The site on this betaproteobacterial holo-[acyl-carrier-protein] synthase poses a problem of mixed chemistry. It spans both strands and helices, and its aliphatic and aromatic side chains lie among acids and bases. A binder has to cover the nonpolar surface while leaving each charged group a partner or access to water.

The target sequence is: MAIYGIGTDIIQVSRVAAVMERTNGRFAPRVLGPDELAVYEARKARSEVRGLAYLCTRFSAKEAFSKAIGLGMRMPMTWRAMQTLNEPGGRPVIVASGELAQWLDERGITARVSITDEHDYAVSFVVAEVKDAVNG

The starting design is a helical minibinder of 91 residues: SVYLWSDFLYGVDSDDEDFNVLDEAYRRFLAAFSAYARAIANGEDPKKATAKFKRDARKAYNSALKKLKTKEAKRILLKLLKKVIDLILNR

Backbone model:
């Protein structure tokens, strides 16, 4: 495996809270994929703080991922097509769908994510790796 | 593709000094990691590449630590350094 790219993103929770307020909550479903949105709603039901923290971590992961694969927000990269979900035990894993998944498969790219959050900040770090090709 | 929310969220400078310091530190950690990845790809000595990465990352860490004001930001800085190092070690 060779490094294809890396990306990071740090966000202020308060800035995302302001975006949520200005958009009447519509920012979340625009950013989160369907499985992420379900988790977000469940966490939000327990507390607004927990919902917001989840949204921030997933948004930062999408931004870090888009940088790591070199697409930014150009197609086939969309926020909803890249989800960060949890394995049993809580380890975050990247799940891509649709055209984005095909784009990654065609290039042999896999990606790993590390997420850290605190009260005021969320941070994600993504490493994208590619299979070594014979005479690659 | 339109990046309206991303541009809106990240295109505006923050008045939070600790946020700006953390953001700069992360960019320096990534630059150090990218240099490490290039050195490995170019066939350079892995031990030498690792040592240089650690020096560059430590320099970025120490510079940021001097500027950070809050305990929370300092905790985040340390956690990020550990995660970047773990990615190299779990290669």
């Amino acid at each position: 495996m060779a490094i294809y790219g890396i990306g990071t993103d740090i966000i202020q929770v308060s800035r995302v809270a302001a975006v949520m307020e200005r958009t009447n909550g519509r920012f979340a479903p625009r950013v989160l994929g369907p499985d992420e949105l379900a988790v977000y709603e469940a966490r939000k039901a327990r507390s607004e703080v927990r919902g917001l923290a989840y949204l921030c971590t997933r948004f930062s992961a999408k931004e870090a991922f888009s940088k790591a694969i070199g697409l930014g927000m150009r197609m086939p990269m969309t926020w909803r097509a890249m989800q960060t979900l949890n394995e049993p035990g809580g380890r975050p894993v990247i799940v891509a769908s649709g055209e984005l998944a095909q784009w990654l498969d065609e290039r042999g790219i896999t990606a790993r994510v590390s997420i850290t959050d605190e009260h005021d900040y969320a941070v994600s770090f993504v490493v994208a790796e590619v299979k070594d090709a014979v005479n690659g | 593709s339109v990046y309206l929310w991303s541009d809106f969220l990240y295109g505006v400078d923050s008045d939070d000094e600790d946020f700006n310091v953390l953001d700069e530190a992360y960019r320096r950690f990534l630059a150090a990691f990218s240099a490490y990845a290039r050195a490995i790809a170019n066939g350079e000595d892995p031990k030498k590449a690792t040592a240089k990465f650690k020096r560059d990352a430590r320099k970025a860490y120490n510079s940021a630590l001097k500027k950070l004001k809050t305990k929370e930001a300092k905790r985040i800085l340390l956690k990020l350094l550990k995660k970047v190092i773990d990615l190299i070690l779990n290669r």

All structures and binding outcomes described here come from computation, and none has been measured. Each variant is compared with the parent, meaning the best design up to that point.

D18T, in the binder's second helix, leaves predicted binding about the same. It trades a negative charge for a small, branched alcohol, but neither version settles into a reliable position on the target, so there are no contacts to interpret. The starting design remains the parent.

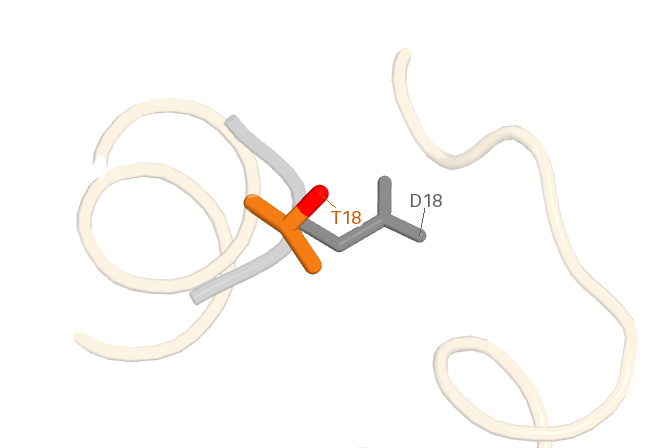
D18T is shown with the old binder laid onto the new pose, the old side chain in gray and the new in orange; target residues, blue in close-ups, are too distant to be drawn here. Dashes in these pictures mark polar contacts in a single prediction; a bond that most other predictions lack is treated as absent in the text.

D16F, in the loop leading into the second helix, underperforms in silico and is set aside. A small acid becomes a large aromatic residue, but the binder's placement is uncertain both before and after, which leaves the decline without a structural explanation.

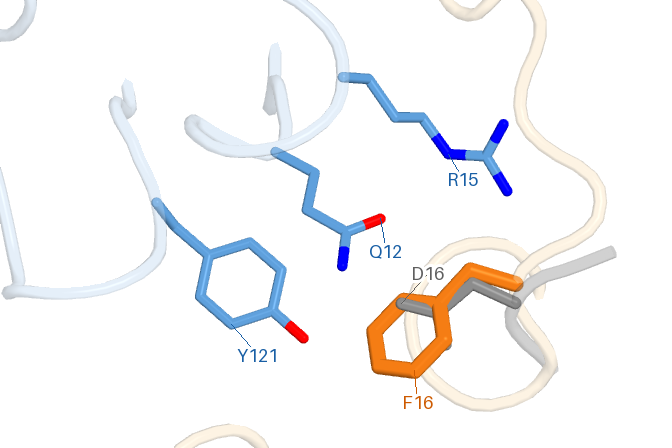
D16F is shown near target Q12, R15 and Y121, with the old binder superimposed on the new pose.

Y10F, in the first helix, is predicted to improve binding. The binder now takes up a well-defined position, with F10 nestled against target R15, V16, V19 and F59 and making a backbone hydrogen bond to R15. The mutation removes only a hydroxyl group. A likely reading is that this largely nonpolar pocket suits the ring but would bury the tyrosine hydroxyl without a good partner. Y10F is carried forward.

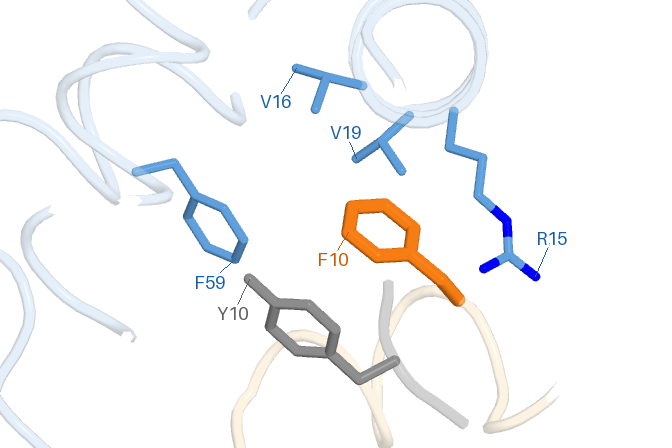
Y10F is shown among target R15, V16, V19 and F59, with the old binder laid onto the new pose.

L4D, in the loop before the first helix, is computed to be neutral. Binder L4 rests against target K67, whereas the aspartate finds no lasting contact, despite its opposite charge. Elsewhere, a backbone hydrogen bond to target R15 passes from binder D13 to V12, binder S6 loses its hydrogen bond to target E63, and binder R91 approaches the like-charged target R112. The leucine contact seems dispensable, but the mutation brings no advantage and is not kept.

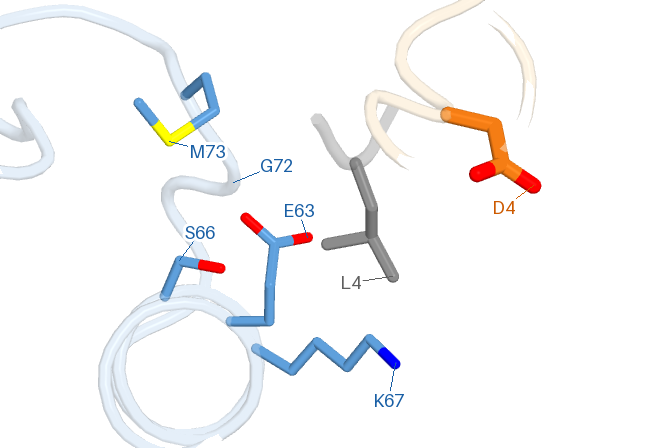
L4D is shown with target E63, S66, K67, G72 and M73.

With V84M, in the fourth helix, the modelled interface is about as good as before. Valine touches target F125, and the longer methionine keeps that contact while reaching target I6. The extra nonpolar contact yields no evident benefit, so the parent keeps V84.

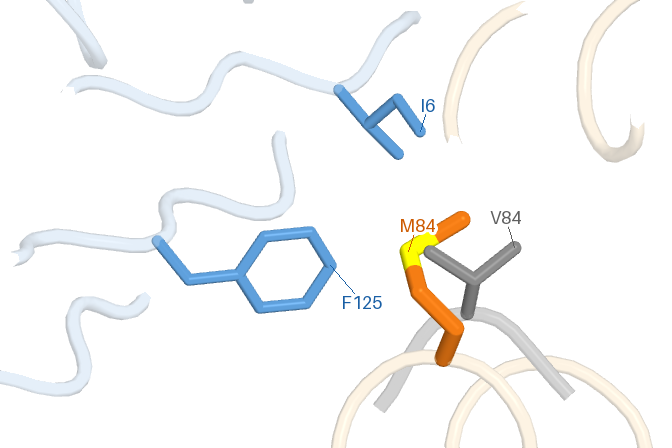
V84M is shown beside target I6 and F125.

D16S is predicted to impair binding severely. In the parent, this loop aspartate lies against target Y121 and forms a hydrogen bond with it. With serine, the whole binder loses its reliable placement. Serine can also form hydrogen bonds, but it is shorter and uncharged, which suggests that the reach or charge of the carboxylate matters here. D16 stays.

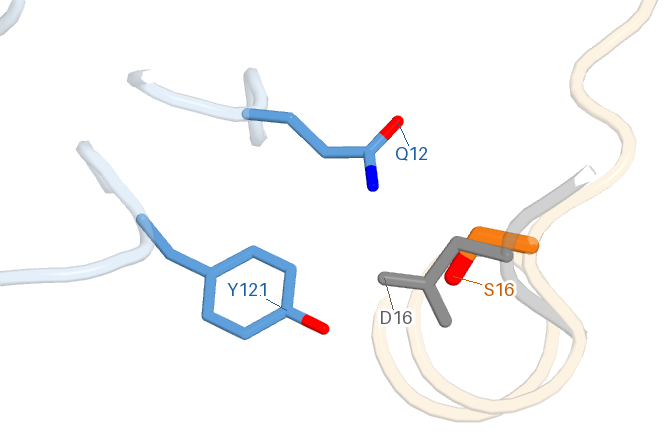
D16S is shown with target Q12 and Y121.

L9M, in the first helix, is computed to be unfavorable. Binder L9 sits against an aromatic cluster of target F27, F59 and W79 and makes a backbone hydrogen bond to target R22, while the methionine variant has no dependable binding geometry. Both side chains are hydrophobic and similar in size, so the cluster probably prefers the branched, less flexible shape of leucine. The mutation is dropped.

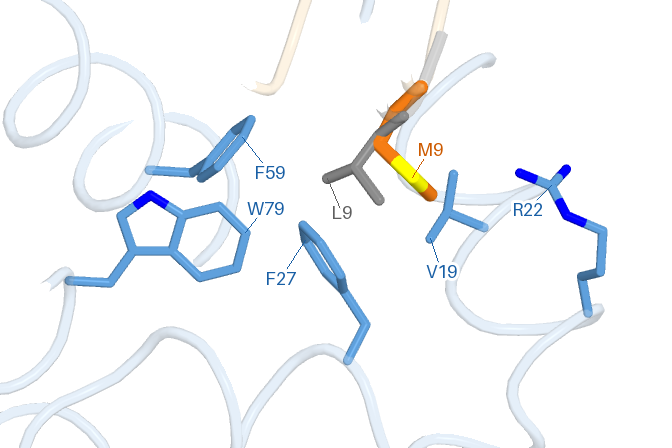
L9M is shown with target V19, R22, F27, F59 and W79.

L87F, in the fourth helix, performs on a par with the parent in silico. Leucine contacts target F125 and V127. The phenyl ring keeps V127 but leaves F125 for target I3, R112 and E129. Binder K83 also loses touch with target F125, while binder D16 gains a hydrogen bond to target Q12. This looks like an even exchange of contacts, and L87 is retained.

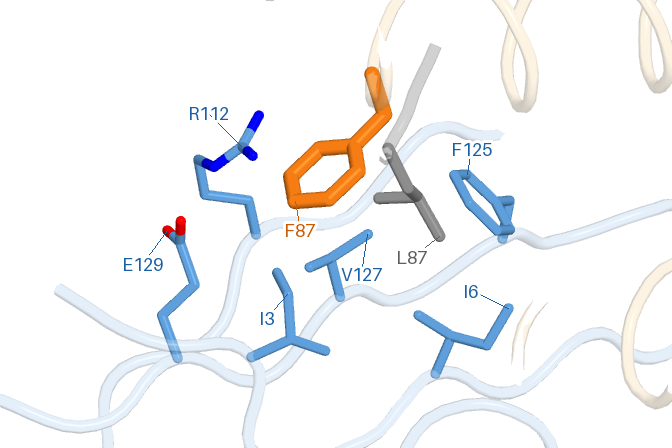
L87F is shown with target I3, I6, R112, F125, V127 and E129.

With Y26M, in the second helix, the modelled interface improves greatly. Tyrosine only grazes target T8, whereas methionine lies along the strand formed by target T8, D9 and I10. A flexible, unbranched side chain can plausibly follow this surface where a rigid ring with a polar tip cannot. The parent becomes Y10F+Y26M.

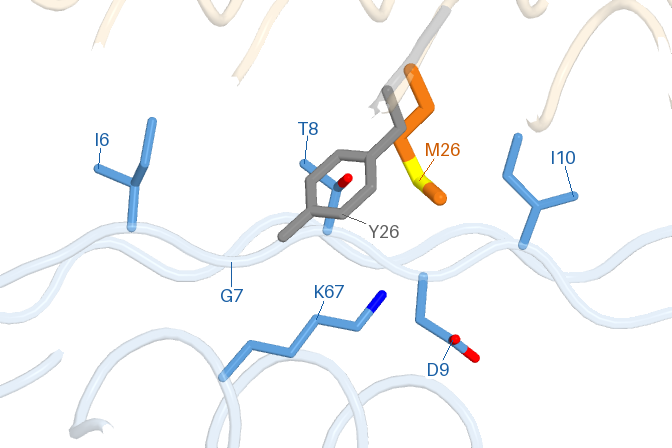
Y26M is shown with target I6, G7, T8, D9, I10 and K67.

E72P, in the fourth helix, is predicted to be harmful. Binder E72 fits against the target turn made of E118, H119, D120 and Y121, forming hydrogen bonds to the backbone of H119 and D120 despite the acids nearby. Proline loses these bonds and merely brushes target E118 and D120. Packing shifts elsewhere too: binder L22, D23 and L30 gain contacts, but binder F33 leaves target I3, and binder L87 leaves target I3 and I6. The lost hold on the turn is the likeliest cost, and E72 stays.

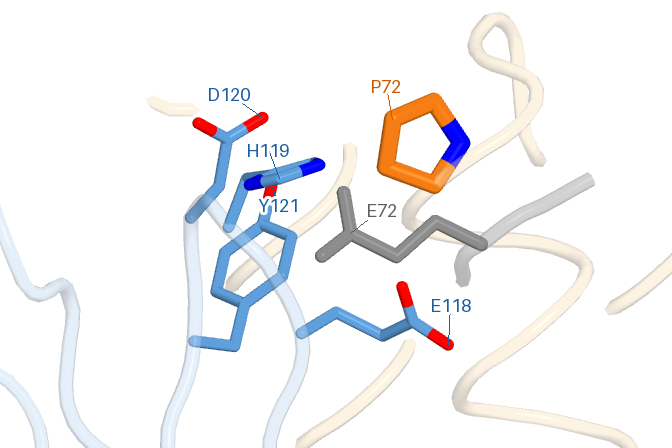
E72P is shown with target E118, H119, D120 and Y121.

L30R, in the second helix, is predicted to be harmless but no help. Arginine preserves the leucine's contact with target I6 and adds a hydrogen bond to that residue's backbone. Binder D23, M26 and A37 in the same helix gain contacts, while binder I76, K83 and L87 in the fourth helix lose some. Gains on one helix may offset losses on the other, and the parent is unchanged.

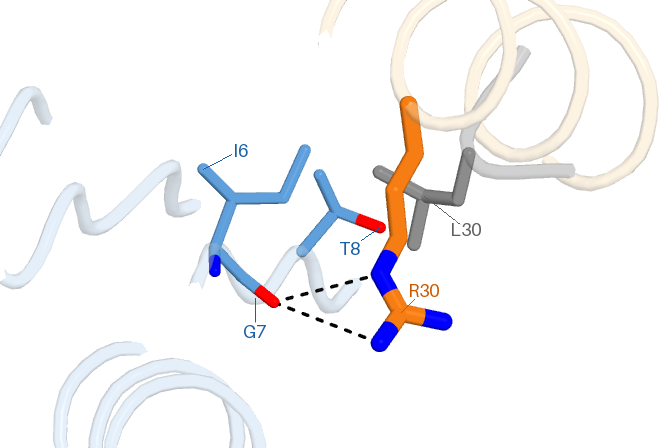
L30R is shown beside target I6, G7 and T8.

F19D, also in the second helix, underperforms by a wide margin in silico. Binder F19 covers target I10, I11, Q12 and Y121, bridging two stretches of strand. With aspartate there, the binder can no longer be placed with confidence. The mutation both removes a broad nonpolar surface and introduces a charge that is costly to bury, and either could account for the result. F19 is kept.

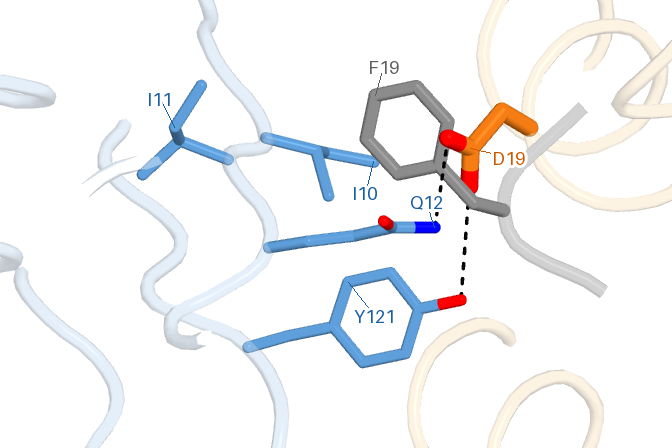
F19D is shown with target I10, I11, Q12 and Y121.

With E72R, the modelled interface deteriorates. Arginine forms a salt bridge with target D120 and touches target H119, but it gives up the glutamate's hydrogen bonds to the backbone of the turn. Binder I76 and L87 also lose packing, although binder D23 gains some. Since proline and arginine both forfeit those bonds and both fall behind, bonding to the backbone appears to matter more than matching the local charge. The parent keeps its glutamate.

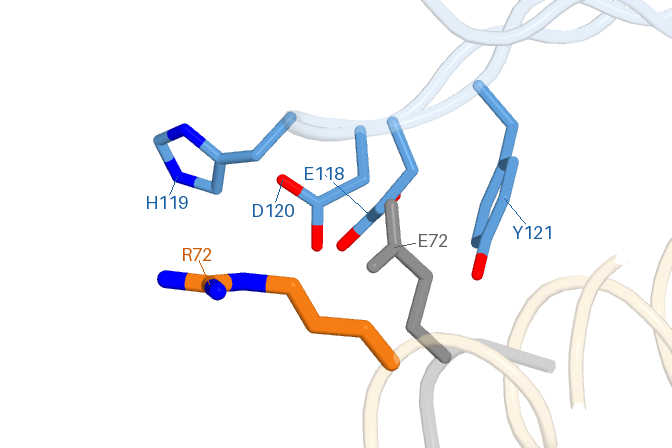
E72R is shown with target E118, H119, D120 and Y121.

L80A, in the fourth helix, is computed to be highly favorable. Leucine makes only glancing contact with target T8 and V123, while alanine sits directly against target F125. The neighboring parts of the binder adjust: L22 reaches target Y121, D23 reaches target I10, and M26 leaves target T8 and D9. Binder D16 loses its packing against target Y121 and comes closer to target D120. The branched leucine may have been an awkward spacer that kept the helices from settling onto the sheet. The parent is now Y10F+Y26M+L80A.

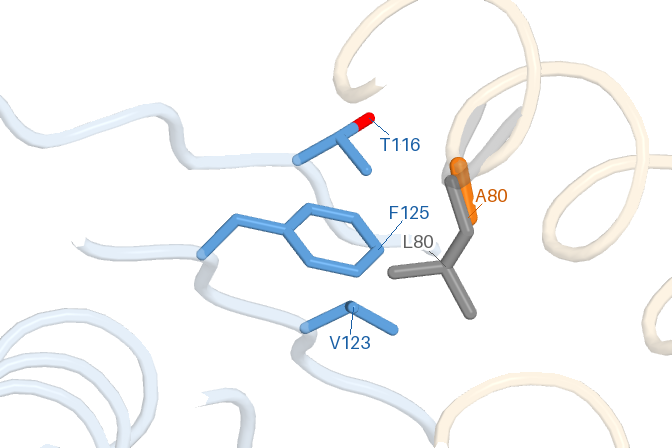
L80A is shown with target T116, V123 and F125, with the old binder overlaid on the new pose.

D16F, tried this time on the current parent, is predicted to be very harmful. The aspartate forms hydrogen bonds with target Q12 and Y121, even with the acidic target D120 close by. Phenylalanine can make neither bond and only skims Q12. Binder S14 also loses its hydrogen bond to target Q12, and binder E72 its bond to the backbone of target H119, with only a new contact between binder L87 and target S114 in return. Together with the serine result, this points to a polar network that depends on D16, which is retained.

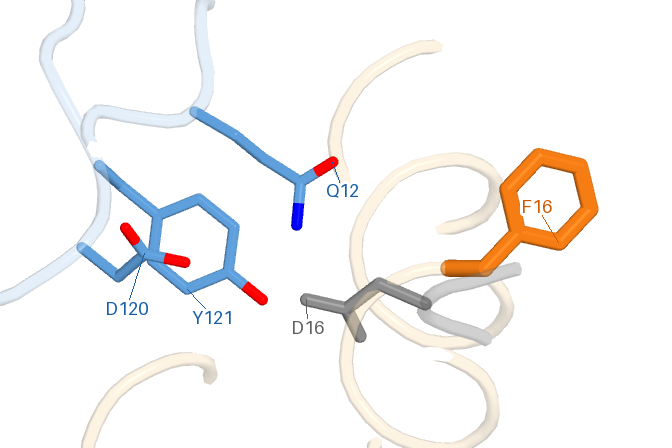
D16F is shown with target Q12, D120 and Y121.

F33A, in the second helix, outperforms the parent in silico. Phenylalanine contacts target I6 and V127, and alanine keeps only I6. Meanwhile binder L87, on the fourth helix, gains packing against target R112, V113 and S114. Removing the ring probably makes room for that helix to lie more closely on the sheet, so the benefit would arise away from the mutated residue. F33A joins the parent.

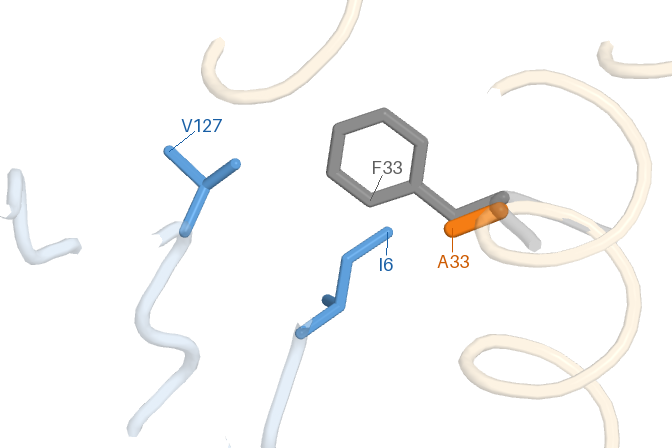
F33A is shown beside target I6 and V127.

L4R makes no appreciable difference to predicted binding. Arginine keeps the contact with target K67, adds one with target E63 and forms a salt bridge with target D9, while binder E72 loses its packing against target D120. The new positive charge also lies close to that of K67, which may cancel the gain. With aspartate and arginine each matching leucine, this position seems to contribute little. The mutation is not adopted.

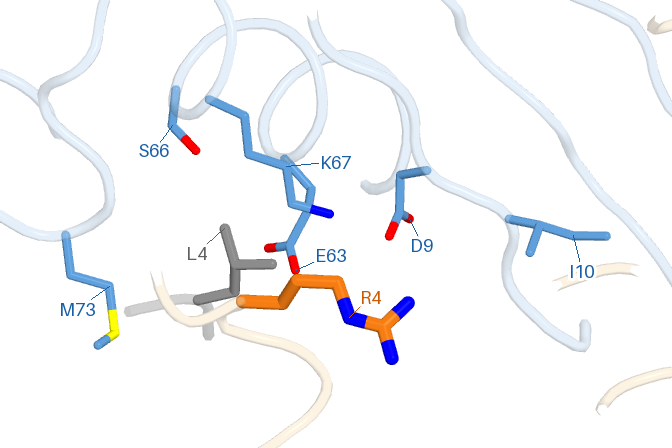
L4R is shown with target D9, I10, E63, S66, K67 and M73.

A80M is computed to be neither favorable nor unfavorable. Methionine keeps the alanine's contact with target F125 and adds target V123, while binder M26 moves off those same residues and back to target T8 and D9. The two methionines appear to trade places on one patch. Size alone therefore cannot explain the poor showing of leucine at position 80, and its branched shape is the more plausible cause. A80 remains.

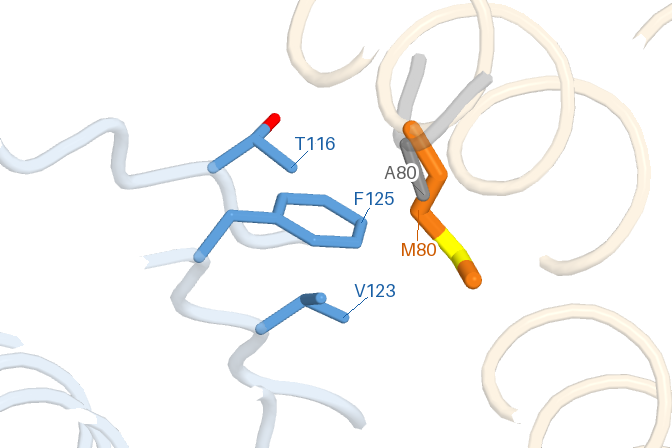
A80M is shown with target T116, V123 and F125.

The best design overall is Y10F+Y26M+F33A+L80A, which far outperforms the starting design in silico and has a confidently predicted interface. Its sequence is: SVYLWSDFLFGVDSDDEDFNVLDEAMRRFLAAASAYARAIANGEDPKKATAKFKRDARKAYNSALKKLKTKEAKRILLKALKKVIDLILNR

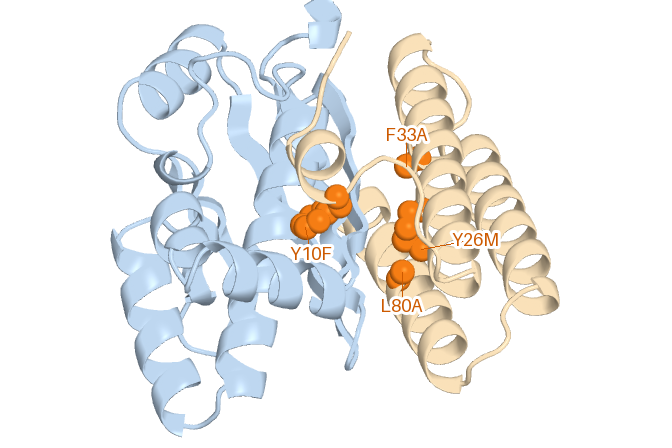
The final complex is shown with the target in pale blue, the binder in pale orange and the side chains of Y10F+Y26M+F33A+L80A as orange spheres.

On the target's helices, the predictions favor closely fitted nonpolar side chains. Binder position 10 prefers phenylalanine to tyrosine in the pocket of target R15, V16, V19 and F59, and position 9 prefers leucine to methionine against target F27, F59 and W79. Binder W5 and S6 add contacts nearby, though neither is varied here.

On the target's sheet, the predictions favor an aromatic anchor at binder position 19 and small or pliable residues where the helices lie across the strands: methionine at 26, alanine at 33, and alanine or methionine at 80. Rings at 26 and 33, leucine at 80 and aspartate at 19 are best avoided. Binder positions 4, 30, 84 and 87 tolerate the substitutions tried, but their new contacts bring no computed gain.

At the polar edge, the predictions favor two binder carboxylates, D16 for hydrogen bonds to target Q12 and Y121, and E72 for the backbone of target H119 and D120. Both sit near target acids, yet every replacement tried is predicted to impair binding, including one that forms a salt bridge. The favored design keeps these hydrogen bonds and accepts the like charges beside them.